The target is the bacterial ribonuclease VapC.

Target sequence: MKHLLDTHVAVWWLTDDRRLTRAHARVLERAERSGTPVGLSAISLWEIAKLVERRRIELDQTIDESLAELEAHPGFAVLPLSARIAVESTRLGARFPSDPVDQIIAATARCHALTLLTVDERIIESGAVAVG

Starting nanobody, numbered sequentially along the chain: DVQLVESGGGVVQPGGSLRLSCVASGYTSKSRYWGWYRQAPGKEREKVAHIFGRLFQEYADSAKGRFTISRDESKNTVYLQMNSLRPEDTAAYYCRAARNFWVKSYWGQGTLVTVSS

Backbone model:
Amino acid sequence: MKHLLDTHVAVWWLTDDRRLTRAHARVLERAERSGTPVGLSAISLWEIAKLVERRRIELDQTIDESLAELEAHPGFAVLPLSARIAVESTRLGARFPSDPVDQIIAATARCHALTLLTVDERIIESGAVAVG
Amino acid sequence: DVQLVESGGGVVQPGGSLRLSCVASGYTSKSRYWGWYRQAPGKEREKVAHIFGRLFQEYADSAKGRFTISRDESKNTVYLQMNSLRPEDTAAYYCRAARNFWVKSYWGQGTLVTVSS
């Protein structure tokens, strides 16, 4: 496992959204071809549920079914919050955005030595995590 | 335009084998998701097996070791080889295809499998 997806990249990939960059699509296609799982923070599951609740995304199935399928899929590794990740999320530096979800995702990437796939310029410019 | 047609269902004795086929027509050549589902009378539809992309395969616990999903991209066909069949495998079997995991899915009409002595 080499990569962690931020929530938007995961949603764009899974819904075939045009906002997914070609560079990220190539990384994901390579992981798929090689049988290498991609990581997803458990907090992203919550964030996806909130996006559906607020009608920011529309899914073909219930949110219950969609997240259960995602968790069961061998191409994804859902990474839980842990004490180590919680502490690390407070140590990302003053330049890192204040959003708690972003902090947990970045800390998850650090603790698992993963490259974060994101388009968020604030996360990229922070230098707090390896980005792809 | 997309149409999925299942075939290969039938009546077999316990311990027997069947091979289900699902042929896609229309614009499904870019589909990354292909799955087999089943629904027994009075029960909810459940996943049996799926392929995501080229390498990711998953099986329900009840199917592991007995069933094999495979795909022939050149024929736009997905297969379910079912071995060591049991009475509890009796159900209508449905094929599912989608371009990706959460995109709108297409479903076949189903093929009936009956396992009885």

All structures and effects on binding here are computed rather than measured, and may be mistaken.

Round 1 makes F52->Y in the binder's CDR2, where the phenylalanine rests against target H73. The variant is predicted to bind more tightly and becomes the baseline. Y52 keeps H73, reaches target F76 and hydrogen-bonds to target W13, suggesting that the site has room for a hydroxyl on the ring.

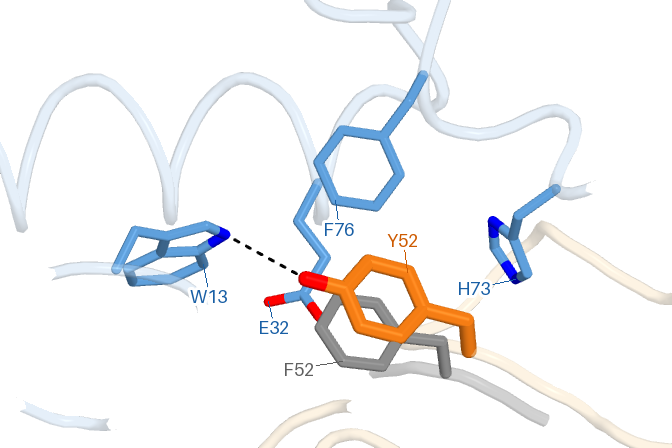
F52->Y beside target W13, E32, H73 and F76, with the old side chain gray, the new one orange and target residues blue. In every panel, a dashed line is a polar contact in that particular model; the text follows the consensus of the predictions, so the two can differ.

Round 2 tries V103->H in CDR3, replacing a valine that lies against target T15 and D16. Predicted binding is about the same, so valine stays. Histidine keeps both contacts, and its backbone bonds to that of target L14 without evident benefit.

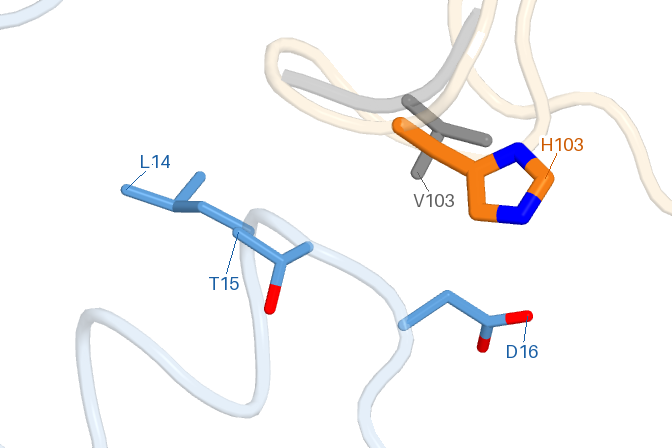
V103->H with target L14, T15 and D16.

In round 3, R32->A removes a CDR1 arginine that leans on target W13 and forms salt bridges with E29 and E32. The mutation is computed to be unfavorable and is dropped. The binder can no longer be placed reliably, so the arginine may help fix its orientation.

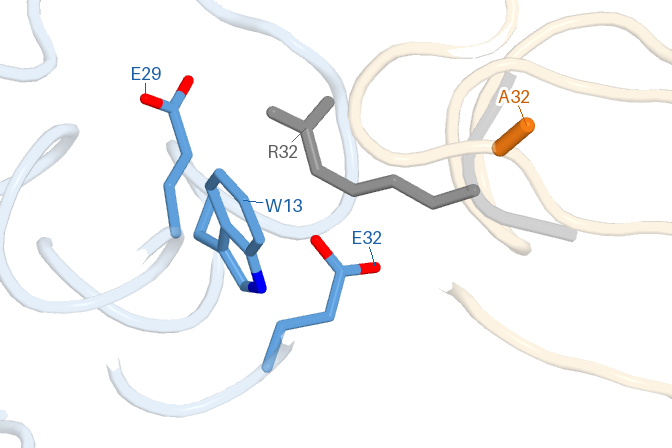
R32->A with target W13, E29 and E32.

Round 4 combines R32->F/F56->L/N100->Y. Besides the arginine, this replaces a CDR2 ring lying across target G35, H73, P74 and G75, and a CDR3 asparagine that touches target L14 and hydrogen-bonds to the W13 backbone. By the model, the variant is far less likely to bind, and it is set aside. No dependable binding mode emerges. Losing R32 probably contributes, but the mutations cannot be separated.

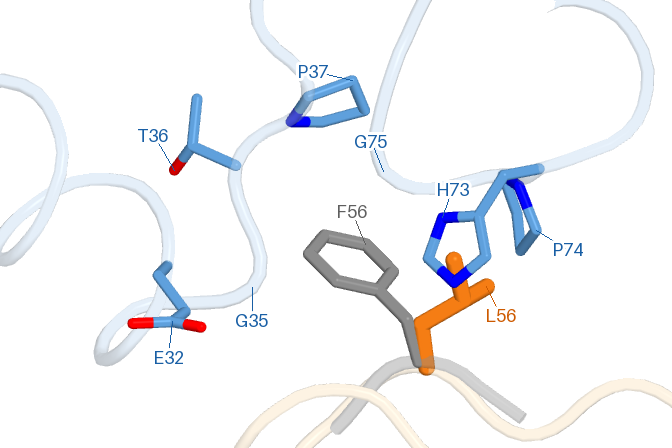
F56->L, laid onto the earlier design's pose, with target E32, G35, T36, P37, H73, P74 and G75.

Round 5 makes R54->K at a CDR2 position that only grazes target E32 and R33. The computed effect is neutral, and the baseline stands. Lysine finds no lasting contact, consistent with a peripheral position.

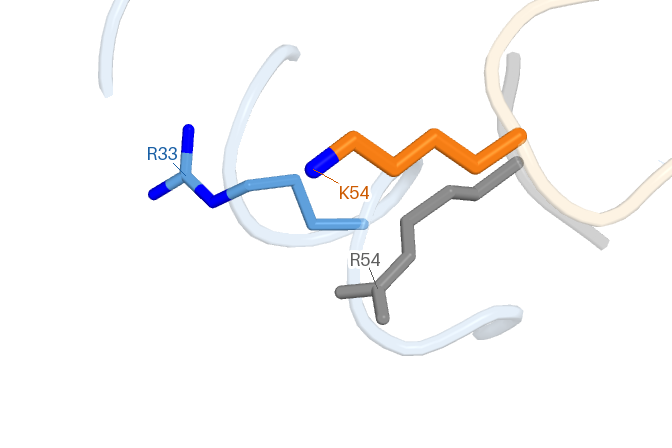
R54->K near target R33.

Round 6 shortens a binder CDR2 side chain with E58->D, where the glutamate just brushes target A72 and H73. This outperforms the baseline in silico and is carried forward. D58 sits lightly by target A72 and P74, while binder Y52 gains contact with P74 and loses its hydrogen bond to W13. That bond appears dispensable, but these small shifts do not clearly explain the gain.

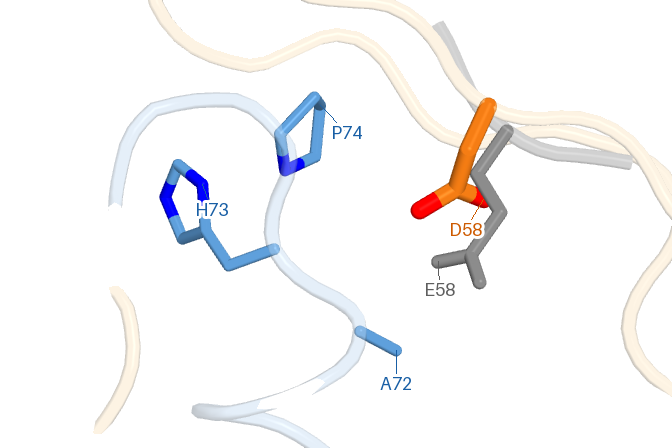
Binder E58->D near target A72, H73 and P74.

Round 7 introduces Y52->H/L55->F/V103->I. In the baseline, Y52 meets target H73 and P74, L55 in CDR2 covers target S34 and G35, and V103 meets target T15 and D16. The variant is predicted to bind much more weakly and is rejected. H52 hydrogen-bonds to target E32 and H73 but leaves P74, and F55 adds target R33. I103 leaves D16 and, like binder S105, bonds through its backbone to target D60. The new polar contacts may not repay the cost of shedding water, though no single mutation can be blamed.

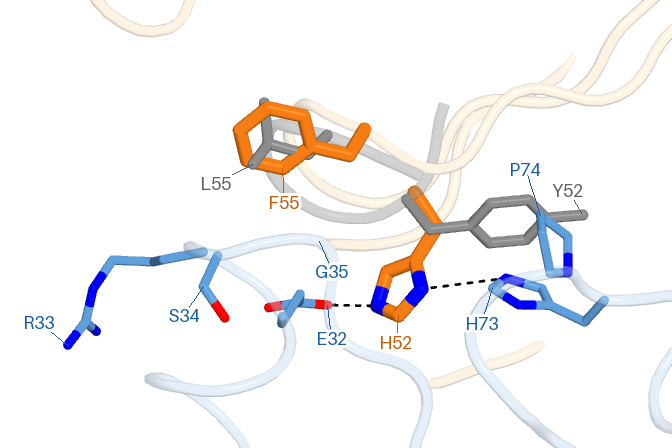
L55->F and Y52->H with target E32, R33, S34, G35, H73 and P74.

Round 8 tests R32->Y, again replacing the arginine that contacts target W13 and pairs with E29 and E32. It underperforms in silico, and arginine stays. Tyrosine still touches W13 and E32 but cannot form salt bridges, while binder F101 loses target L70 and binder W102 loses target L67. A ring seems a poor substitute for arginine's flexible, charged hydrogen-bond donor.

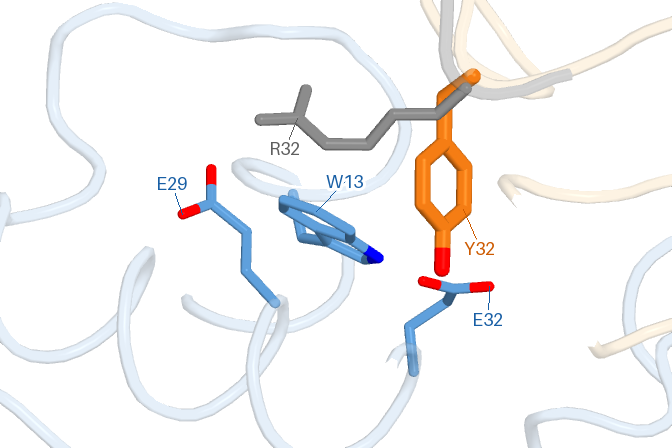
R32->Y with target W13, E29 and E32.

Round 9 rewrites part of CDR3 with F101->P/W102->F/V103->L. F101 contacts target L14, E69, L70 and H73, and V103 contacts target T15 and D16. W102 pairs its backbone with that of target L14 and fills a largely hydrophobic pocket lined by L14, T15, I48, L59, S66, L67 and L70. The set is computed to be strongly unfavorable and is discarded. The complex has no trustworthy predicted geometry. Proline could distort the loop beside the backbone pairing, but it is not tested alone.

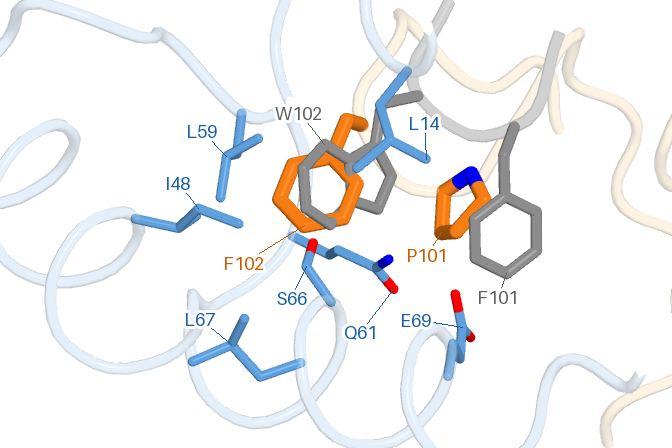
W102->F and F101->P with target L14, I48, L59, Q61, S66, L67 and E69.

Round 10 makes F101->L alone, exchanging the ring that sits among target L14, E69, L70 and H73. Much tighter binding is predicted, and this becomes the baseline. Leucine gives up H73 and keeps the rest. The contacts alone do not explain the gain, but a smaller aliphatic side chain may fit more comfortably against the target's leucines.

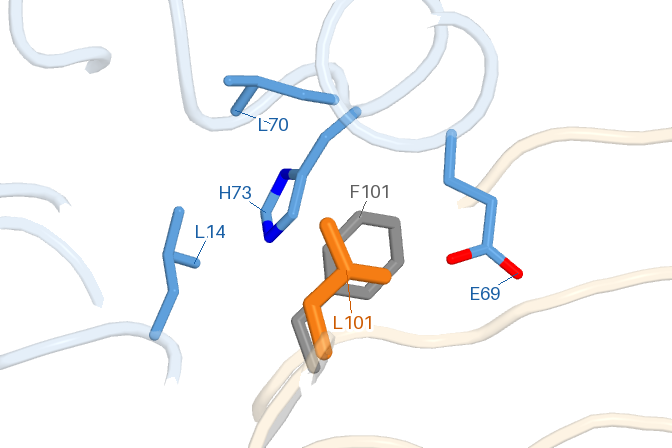
F101->L with target L14, E69, L70 and H73.

In round 11, N100->D replaces the amide that hydrogen-bonds to the backbone of target W13 and touches L14. The model makes this variant far less likely to bind, so the baseline holds. D100 keeps L14 but loses the bond. Binder R32 loses packing against target E29, and binder Y52 trades target P74 for a hydrogen bond to W13. A likely cost is placing a negative charge beside backbone oxygen and a hydrophobic side chain, on an already acidic surface.

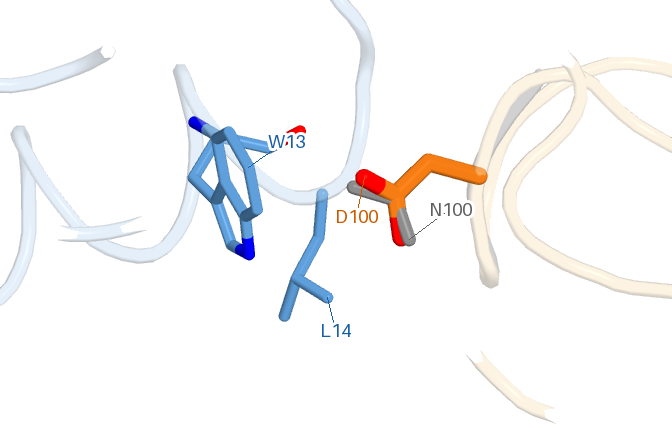
N100->D with target W13 and L14.

Round 12 tries R99->K in CDR3, where arginine lies against target D16 and forms a salt bridge with it. There is little change in silico, and R99 is retained. Lysine preserves the salt bridge, suggesting that charge matters more here than shape.

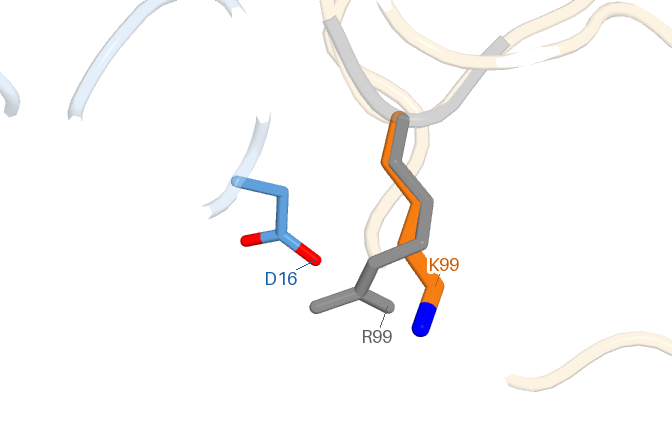
R99->K with target D16.

Round 13 combines Q57->M/L101->H/K104->Y. L101 nestles against target L14, E69 and L70, whereas Q57 in CDR2 and K104 in CDR3 only skim target P74 and D60, respectively. The variant underperforms by a wide margin in silico and is not kept. H101 hydrogen-bonds to E69 but loses both leucines, M57 remains marginal, and the backbones of binder Y104 and W102 bond to D60. Packing against target E29, P37 and L67 also slips. A polar residue at 101 is a plausible cause, though not an isolated one.

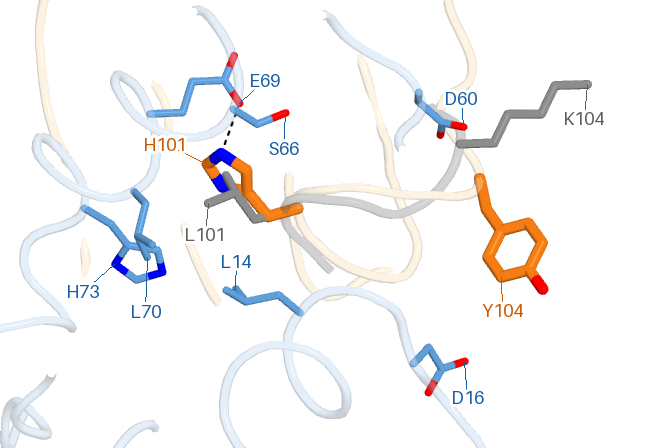
L101->H and K104->Y with target L14, D16, D60, S66, E69, L70 and H73.

Round 14 makes S105->N, changing a CDR3 serine in faint contact with target D60. The variant is predicted to bind more weakly, and serine stays. Asparagine has no persistent partner on the target, and the contacts offer little explanation.

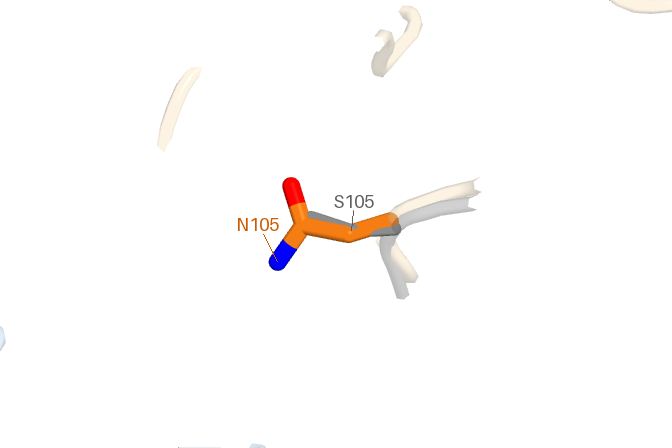
S105->N, with no target residue close enough to draw.

Round 15 applies Y52->K/F56->Y/L101->Y. Y52 rests on target H73 and P74; F56 spans target E32, G35 to P37, P74 and G75; and L101 meets target L14, E69 and L70. Computed to be highly unfavorable, the combination is dropped. K52 keeps only H73, Y56 touches only H73 and P74, and Y101 trades E69 and L70 for H73. Binder L55 also leaves target S34 and G35. New salt bridges, from binder K47 to target E69 and binder R96 to target D60, apparently cannot make up for the lost packing.

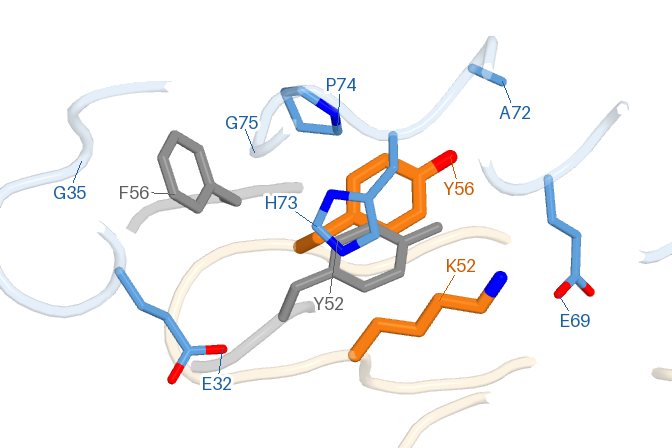
F56->Y and Y52->K with target E32, G35, E69, A72, H73, P74 and G75.

Round 16 applies Y33->L/N100->A/W102->F. Y33 in CDR1 scarcely reaches target E69, N100 touches target L14 and bonds to the W13 backbone, and W102 fills its pocket while hydrogen-bonding to the backbone of target S66. The variant is more likely to bind, by the model, and becomes the baseline. L33 makes no stable contact, and A100 keeps L14. F102 retains the backbone pairing and most of the pocket, losing L67 and the S66 bond. Binder R32 leaves target E29 and bonds to the W13 backbone, perhaps taking over the asparagine's role. Binder F56 gains target H73, and the S105 backbone bonds to target D60. The credit belongs to the set as a whole.

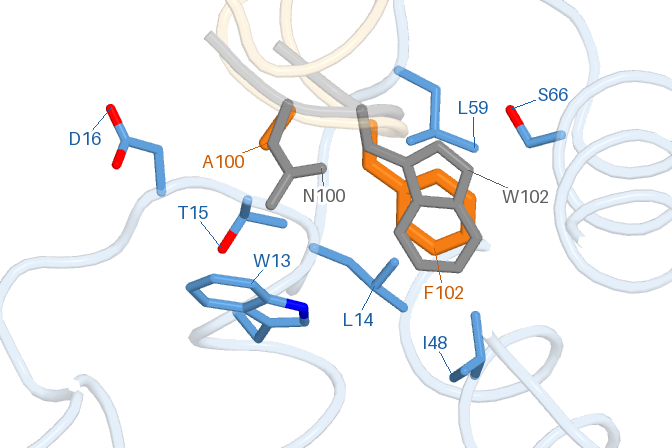
W102->F and N100->A with target W13, L14, T15, D16, I48, L59 and S66.

The best design overall carries Y33->L/F52->Y/E58->D/N100->A/F101->L/W102->F. It is predicted to bind much more tightly than the starting nanobody, with a confidently modelled interface.

Final sequence: DVQLVESGGGVVQPGGSLRLSCVASGYTSKSRLWGWYRQAPGKEREKVAHIYGRLFQDYADSAKGRFTISRDESKNTVYLQMNSLRPEDTAAYYCRAARALFVKSYWGQGTLVTVSS

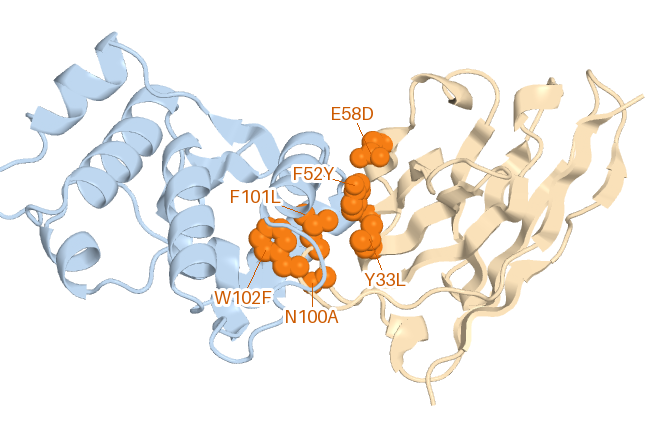
The final complex, with the target pale blue, the binder pale orange and side chains that differ from the start as orange spheres.

The predictions favor a binder whose CDR3 brings hydrophobic side chains to the patch around target L14 and L70. Leucine is preferred at binder position 101, with an aromatic ring at 102 reaching target I48 and L59 while its backbone pairs with L14. Position 100 accommodates neutral asparagine or, alongside its companion mutations, alanine. Around this core, either arginine or lysine at 99 serves target D16, binder R96 pairs with target E69 in the final model, and serine suits 105.

Outside CDR3, the predictions favor arginine at 32 against target W13, tyrosine at 52 against target H73 and P74, and aspartate at 58. Binder L55 and F56 cover the target surface around G35, though neither is varied alone. They disfavor alanine or a ring at 32, aspartate at 100 and asparagine at 105. On the less direct evidence of combined mutations, they also argue against proline or polar rings at 101, and against giving up close packing for extra hydrogen bonds or salt bridges.